# Side-chain replacements in a minibinder against nucleoid-associated protein HMPREF9430_00431

The target, nucleoid-associated protein HMPREF9430_00431 from Erysipelotrichaceae, or possibly one domain of it: MDIQKLMEQARQMQDNLGKIEEELNATEYEGKAGGNGVKVVVNGRNEVQSVEIADDLMSVDNKEMLQDLILIAVNEAVEKAFQDRESKLGSATSGLNLSGM

The starting binder, 83 residues long: STRLERRARRRARQLERLHPKIFALLRGLARVAREDPAATPEQRRELTAVVRLNTETFIRRAGVHPLVARVVRAMAERILAGQ

The site spans two helical stretches of the target. One presents nonpolar I3, L6, M7, A10, M13 and L17 alongside polar Q14 and E21. The other presents R85, E86, L89 and T93, and leads into a tail ending at M101. The binder meets them mainly with its second and third helices.

All structures here, and all verdicts on binding, come from computation rather than measurement. Each mutant is made from the best design so far, the incumbent, and compared with it.

1. N54M replaces an asparagine in binder helix 3 that rests against target M13. The binder with N54M is a weaker predicted hit than the incumbent, which stays. The mutant cannot be placed reliably on the target, so its contacts are unknown. Methionine may be too long for this spot, or the position may prefer a polar group.

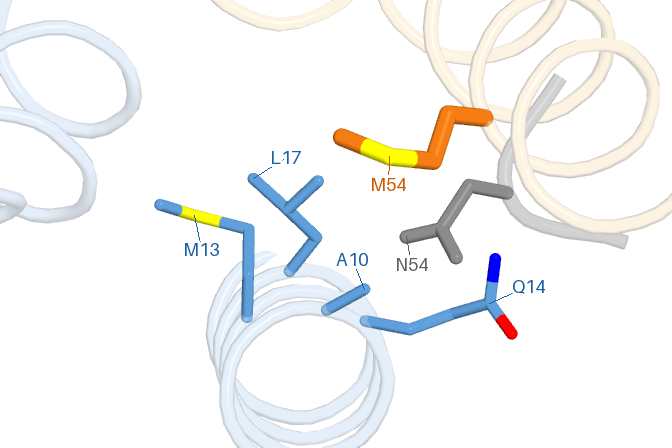
N54M near target A10, M13, Q14 and L17, with the old side chain in gray, the new one in orange and target residues in blue. These views use one predicted model apiece and draw its polar contacts as dashes; some don't hold up in repeat predictions, and the text doesn't count them.

2. G28E adds a side chain in binder helix 2, where glycine only grazes target L6 and M101. Against the target, G28E makes for a better predicted binder, and this mutant becomes the incumbent. The glutamate lies against both residues, while binder V32 loses contact with target M1. The gain plausibly comes from filling empty space and from replacing glycine with a better helix former.

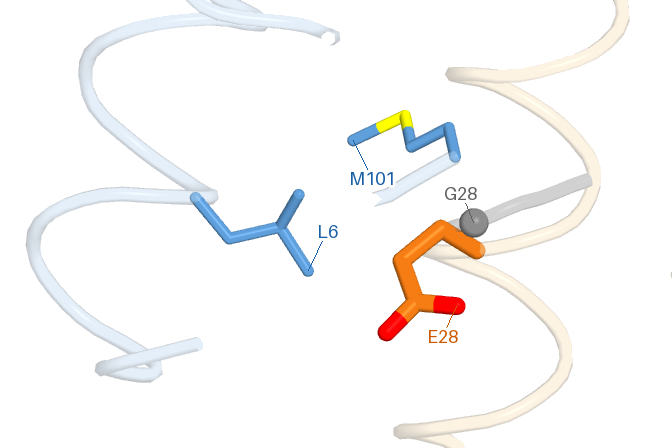
G28E beside target L6 and M101.

3. E46L/A62D alters two positions in binder helix 3: E46 brushes target M7, and A62 lightly touches target R85 and L89. The bottom line on E46L/A62D is far poorer predicted binding, and the pair is dropped. No dependable model of the complex results. An aspartate close to target L89 and acidic E86 could be costly, but the effects of the two replacements cannot be separated.

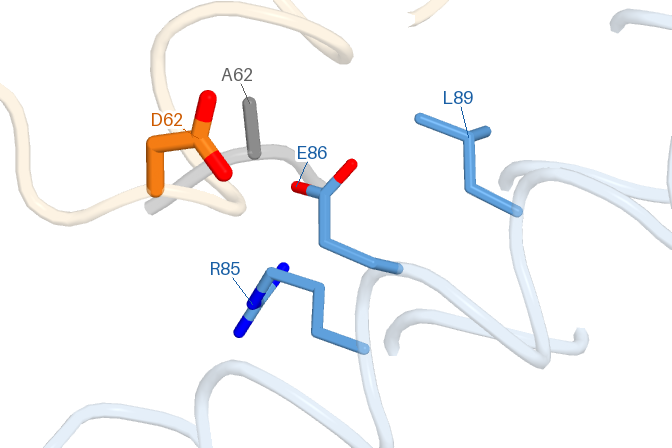
A62D with target R85, E86 and L89.

4. L29I swaps a leucine in binder helix 2, seated against target L6 and A10, for its isomer. Under this mutant, interaction with the target is expected to be essentially unaffected, and leucine stays. Isoleucine keeps the L6 contact but no longer reaches A10, which suggests that nonpolar cover for L6 is enough here.

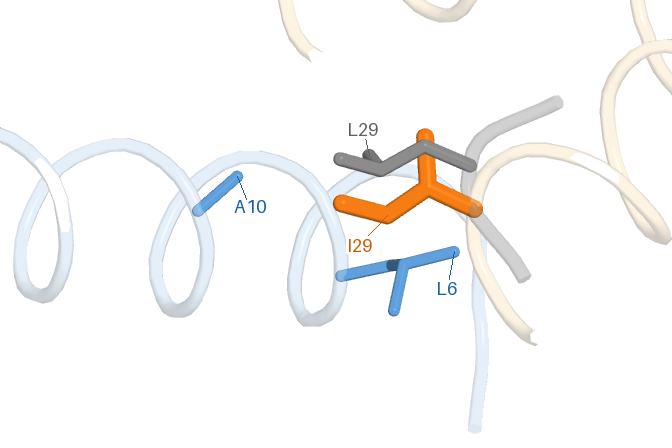
L29I next to target L6 and A10.

5. L18V shortens a residue in binder helix 1 that has only a glancing contact with target E86. Carrying L18V, the binder forms a modelled interaction that roughly matches the incumbent's, so the replacement is not kept. Valine skims E86 just as lightly, and neither nonpolar side chain is likely to offer much to a carboxylate.

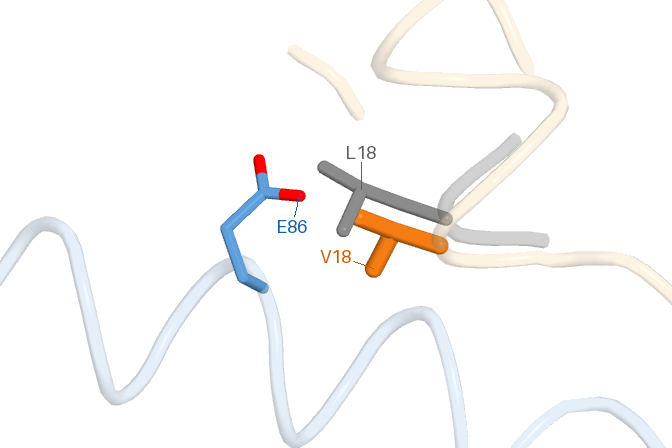
L18V alongside target E86.

6. A38R puts a long, charged side chain in a binder loop, where alanine just reaches target I3. A38R appears to have no real effect on computed binding, and alanine remains. Arginine makes only faint contact with target M1 and I3, probably because the loop lies at the rim of the interface.

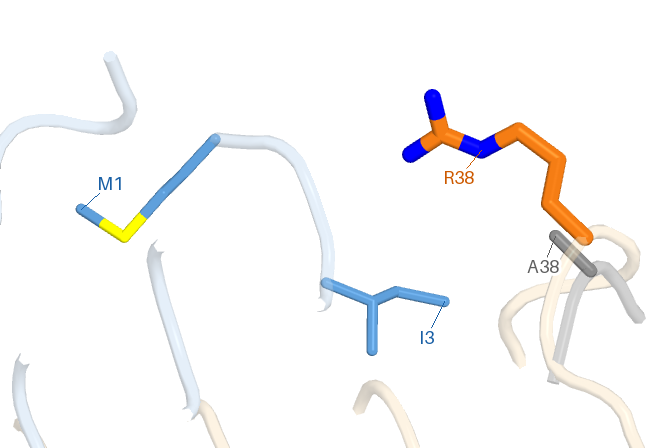
A38R near target M1 and I3.

7. A62Y places an aromatic ring in binder helix 3, where alanine sits at the fringe of target R85 and L89. The binder with A62Y is predicted to be a weaker hit than the incumbent and is set aside. Its position on the target is too uncertain for contacts to be read. Crowding is a reasonable guess, since a light contact need not mean there is room for a large residue.

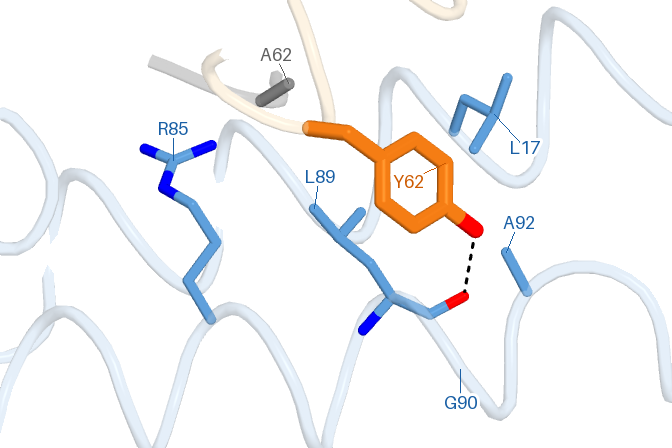
A62Y among target L17, R85, L89, G90 and A92.

8. R11K changes an arginine in binder helix 1 that forms a salt bridge with target E86. Against the target, R11K makes for a practically unchanged binder in the prediction, and arginine is retained. Lysine gives up the bridge and merely grazes target F82. Binder L18 and H19 settle against target E86, while binder L25 leaves target L98. Either the bridge is worth little or these shifts compensate for it.

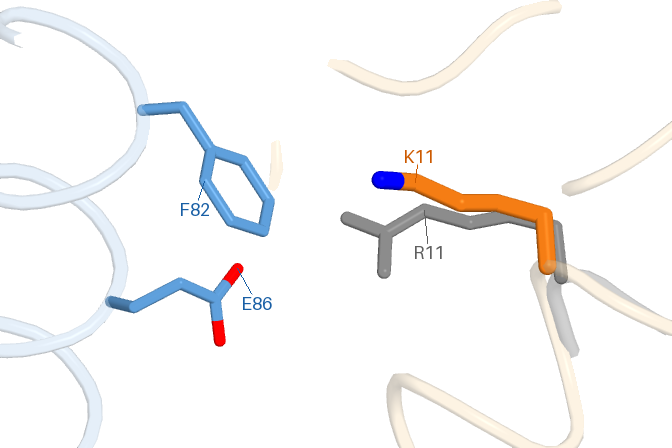
Binder R11K with target F82 and E86.

9. T57N replaces a threonine in binder helix 3 that hydrogen-bonds to target Q14 and lies against both Q14 and L17. The bottom line on T57N is that predicted binding is unaffected, so the incumbent stands. Asparagine retains only the L17 contact, and binder I22 gains one with target T93. The threonine's hydrogen bond therefore seems dispensable.

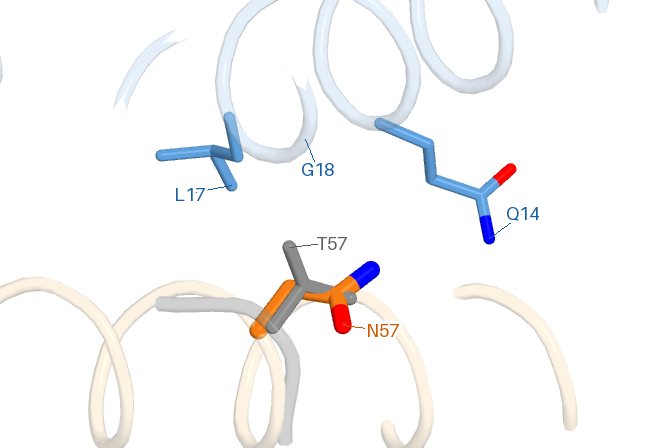
T57N beside target Q14, L17 and G18.

10. Q43Y/N54V changes two residues of binder helix 3, with Q43 resting on target I3 and N54 on target M13. Under this mutant, interaction with the target is predicted to be strongly disfavoured, and neither replacement is kept. No trustworthy bound arrangement emerges. Valine is nonpolar and branches close to the backbone, and the N54M result casts suspicion on position 54, but the tyrosine could also contribute.

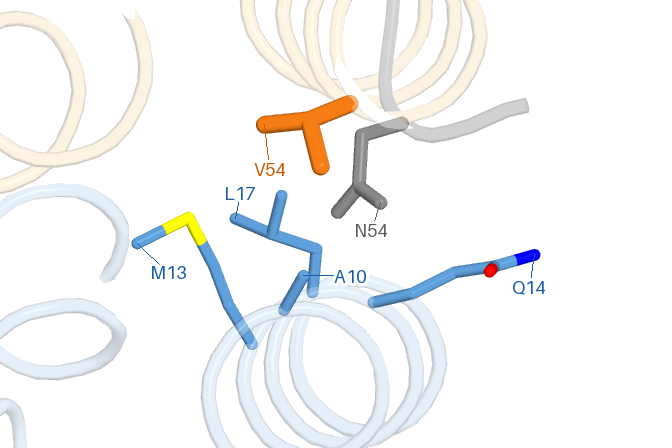
N54V with target A10, M13, Q14 and L17.

11. T57M puts a longer, nonpolar side chain in place of the binder threonine that touches target L17 and hydrogen-bonds to target Q14. Carrying T57M, the binder forms a predicted interaction far stronger than the incumbent's, and takes its place. Methionine lies along Q14 and L17. Binder N54 now hydrogen-bonds to Q14 and to the backbone of target A10, while binder L53 loses its Q14 contact. The flexible methionine probably covers this partly nonpolar surface better than threonine or asparagine, with N54 taking over the polar role.

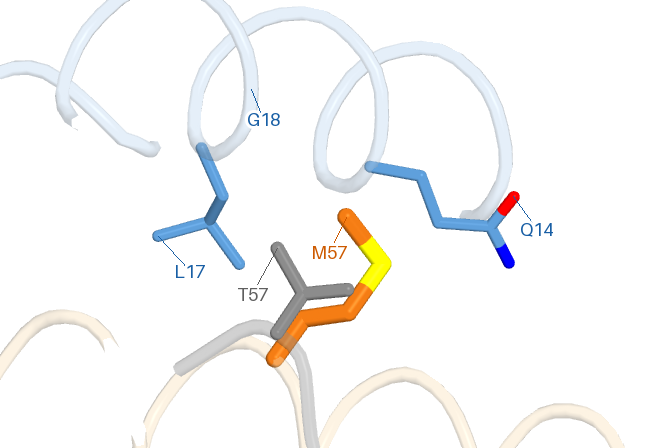
T57M beside target Q14, L17 and G18.

12. N54S shortens the binder asparagine that now contacts target M13 and Q14 and hydrogen-bonds to Q14 and the A10 backbone. N54S appears to leave computed binding about where it is, and asparagine stays. Serine keeps only the bond to Q14, and binder R61 loses its backbone hydrogen bond to target R85. A small polar residue seems sufficient here, although methionine and valine were tried on earlier incumbents.

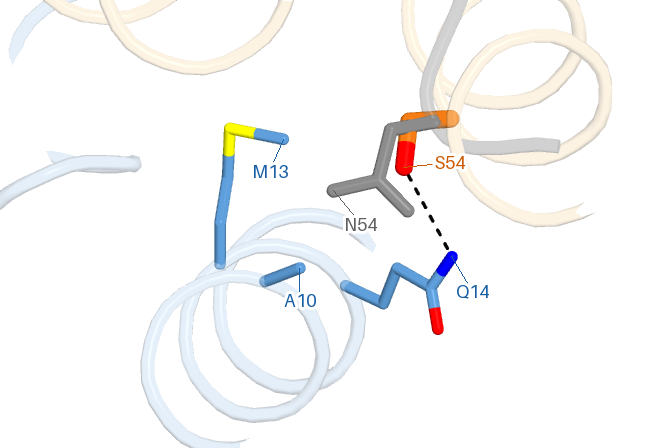
N54S near target A10, M13 and Q14.

13. H19F/V50L changes binder H19, a loop residue against target L89, and binder V50, a helix 3 residue against target M7. The binder with both is a comparable predicted hit to the incumbent, which remains. Phenylalanine adds contact with target G90, and leucine with target A10. Binder N54 moves its Q14 hydrogen bond to that residue's backbone, and binder R61 reaches target I20. The contacts do not explain why the added packing brings no clear gain.

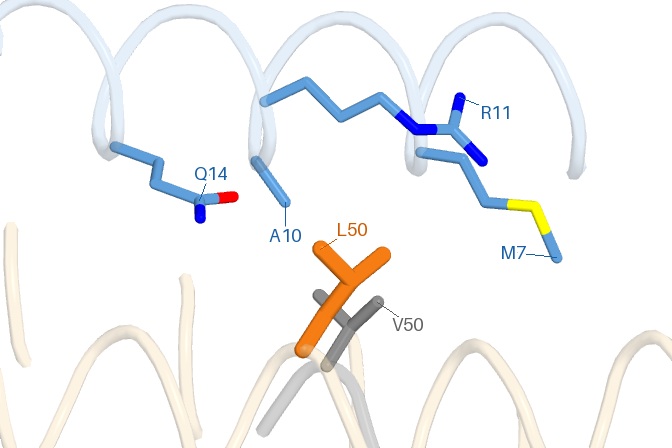
V50L with target M7, A10, R11 and Q14.

14. K21E/A62V reverses the charge of binder K21, which lies on target T93 and L98 from helix 2, and enlarges binder A62, which skims target R85 and L89. Against the target, the pair makes for a worse predicted binder and is discarded. The new glutamate touches target S94 instead, and valine presses on L89. Binder L25 loses target L98, and binder N54 loses target M13. Crowding at position 62 would fit the earlier mutants there, but the charge reversal may share the blame.

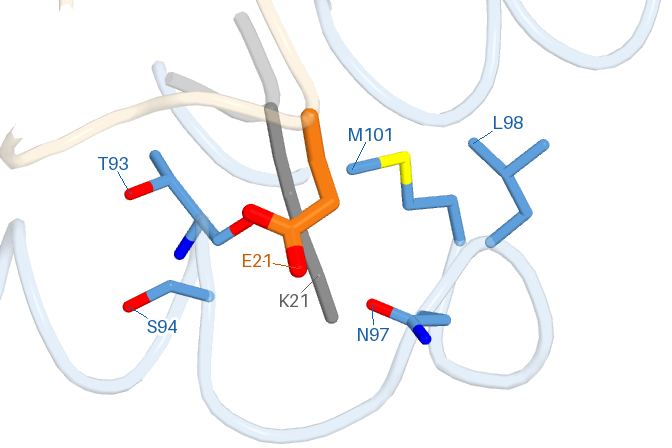
Binder K21E among target T93, S94, N97, L98 and M101.

15. E28D takes a methylene from the glutamate in binder helix 2 that contacts target L6 and M101. The bottom line on E28D is about the same predicted binding, so glutamate is kept. Aspartate still meets L6 but falls short of M101. The advantage over glycine thus probably does not depend on M101, and may lie in the L6 contact or the shared negative charge.

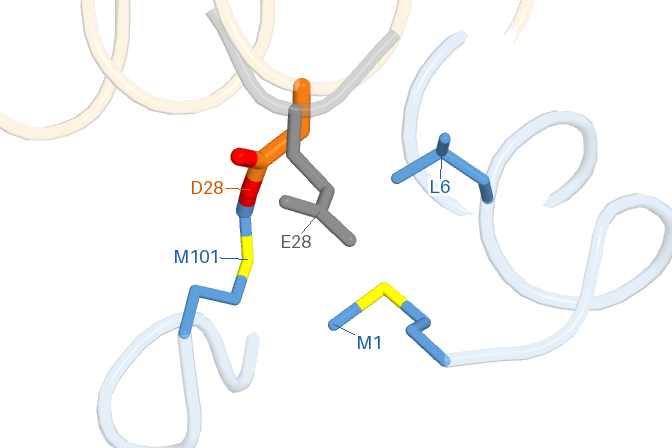
E28D near target M1, L6 and M101.

16. V50S puts a small polar residue in binder helix 3, where valine rests on target M7. Under V50S, interaction with the target is expected to be largely unaffected, and valine stays. Serine only brushes target A10. Binder N54 trades its hydrogen bonds for one to the target Q14 backbone, binder L53 regains Q14, and binder R61 shifts its packing from target L17 to I20. Position 50 seems tolerant, perhaps because its neighbours adjust.

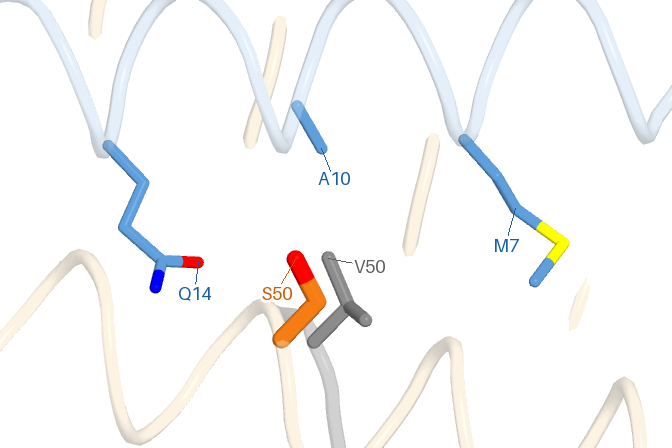
V50S with target M7, A10 and Q14.

17. I22F/R61V changes binder helices 2 and 3. I22 contacts target M13, A92 and T93. R61 lies against target L17 and E21, forms a salt bridge with E21, and hydrogen-bonds to the L17 backbone and, through its own backbone, to target R85. Carrying I22F/R61V, the binder forms a modelled interaction stronger than the incumbent's, and succeeds it. Phenylalanine sits on M13 and T93. Valine touches target L17, I20, E21 and L89 and keeps the bond to R85. Binder H19 gains packing and a hydrogen bond with T93, and binder K21 leaves T93 and bonds to the target S94 backbone. Binder N54 loses its hold on target A10 and M13. Better nonpolar packing across both target stretches may outweigh the lost arginine contacts, but neither replacement can be credited alone.

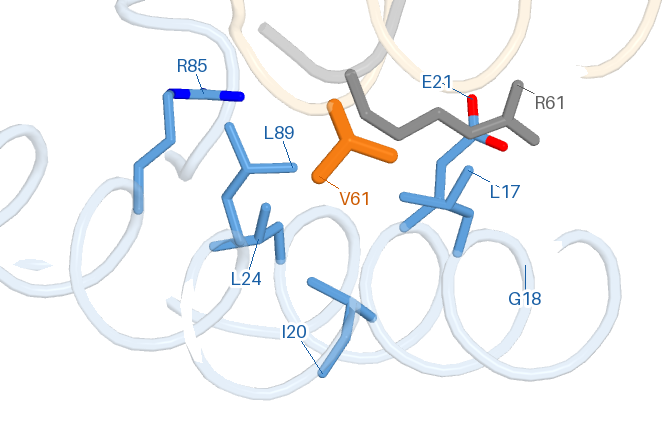
R61V among target L17, I20, E21, L24, R85 and L89.

18. Q43F places an aromatic ring in binder helix 3, where glutamine leans on target I3. Q43F appears to make no appreciable difference to predicted binding and is not carried forward. The ring also leans on I3. Binder L47 and V50 lose target M7, while binder K21 hydrogen-bonds to the target L96 backbone and the backbone of binder R60 bonds to target R85. Tolerance of a ring here points to N54V as the likelier problem in mutant 10, without proving it.

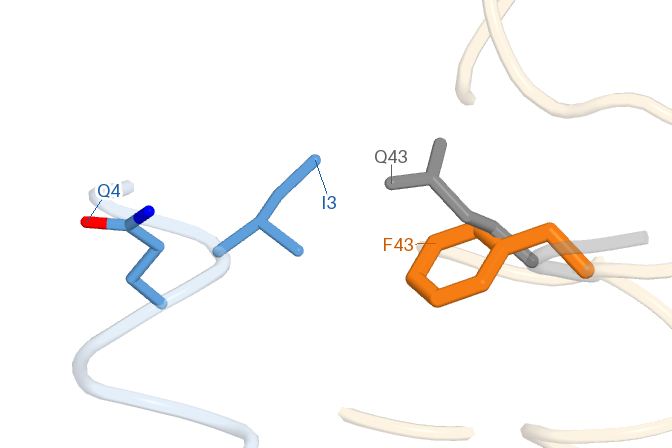
Q43F next to target I3 and Q4.

19. K21L removes the charge from the lysine in binder helix 2 that touches target S94 and hydrogen-bonds to its backbone. The binder with K21L is computed to be a comparable hit to the incumbent, so lysine remains. Leucine lies against target S94, L96 and L98, and this nonpolar contact may offset the lost hydrogen bond.

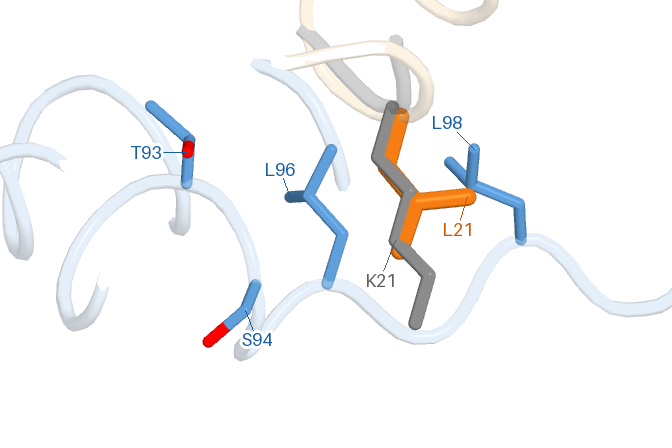
K21L with target T93, S94, L96 and L98.

The best design overall is mutant 17, which carries I22F/G28E/T57M/R61V. It is predicted to bind far better than the starting binder, and its interface is modelled with confidence.

Its sequence: STRLERRARRRARQLERLHPKFFALLRELARVAREDPAATPEQRRELTAVVRLNTEMFIRVAGVHPLVARVVRAMAERILAGQ

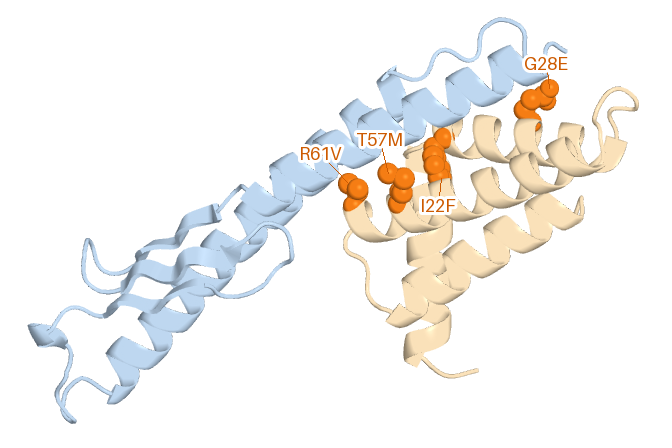
The whole final complex, with the target in pale blue, the binder in pale orange and the side chains that differ from the start as orange spheres.

The predictions favour a binder that covers the target's nonpolar stripe from I3 to I20 while also reaching L89 and T93. The clearest single preference is methionine at binder position 57, over target Q14 and L17. Binder F22 and V61 are favoured as a pair, each touching both target stretches. At binder position 28, beside target L6, glutamate is preferred to glycine, and aspartate serves about as well. Binder L25, L29, V32, L47, L53 and F58 supply further nonpolar contact, though most were never varied. Salt bridges join binder R11 to target E86 and binder R60 to target E21, but neither is shown to be necessary.

The predictions also favour keeping binder position 54 small and polar, as asparagine or serine, and leaving alanine at 62. Nonpolar residues at 54 and larger or acidic ones at 62 are best avoided, although only N54M and A62Y were tried alone. Glutamate at binder position 21 and leucine at 46 remain doubtful, since each appears only in a pair with poorer predicted binding. The single replacements tried at binder positions 11, 18, 21, 29, 38, 43 and 50 leave predicted binding about the same, so these positions offer some latitude.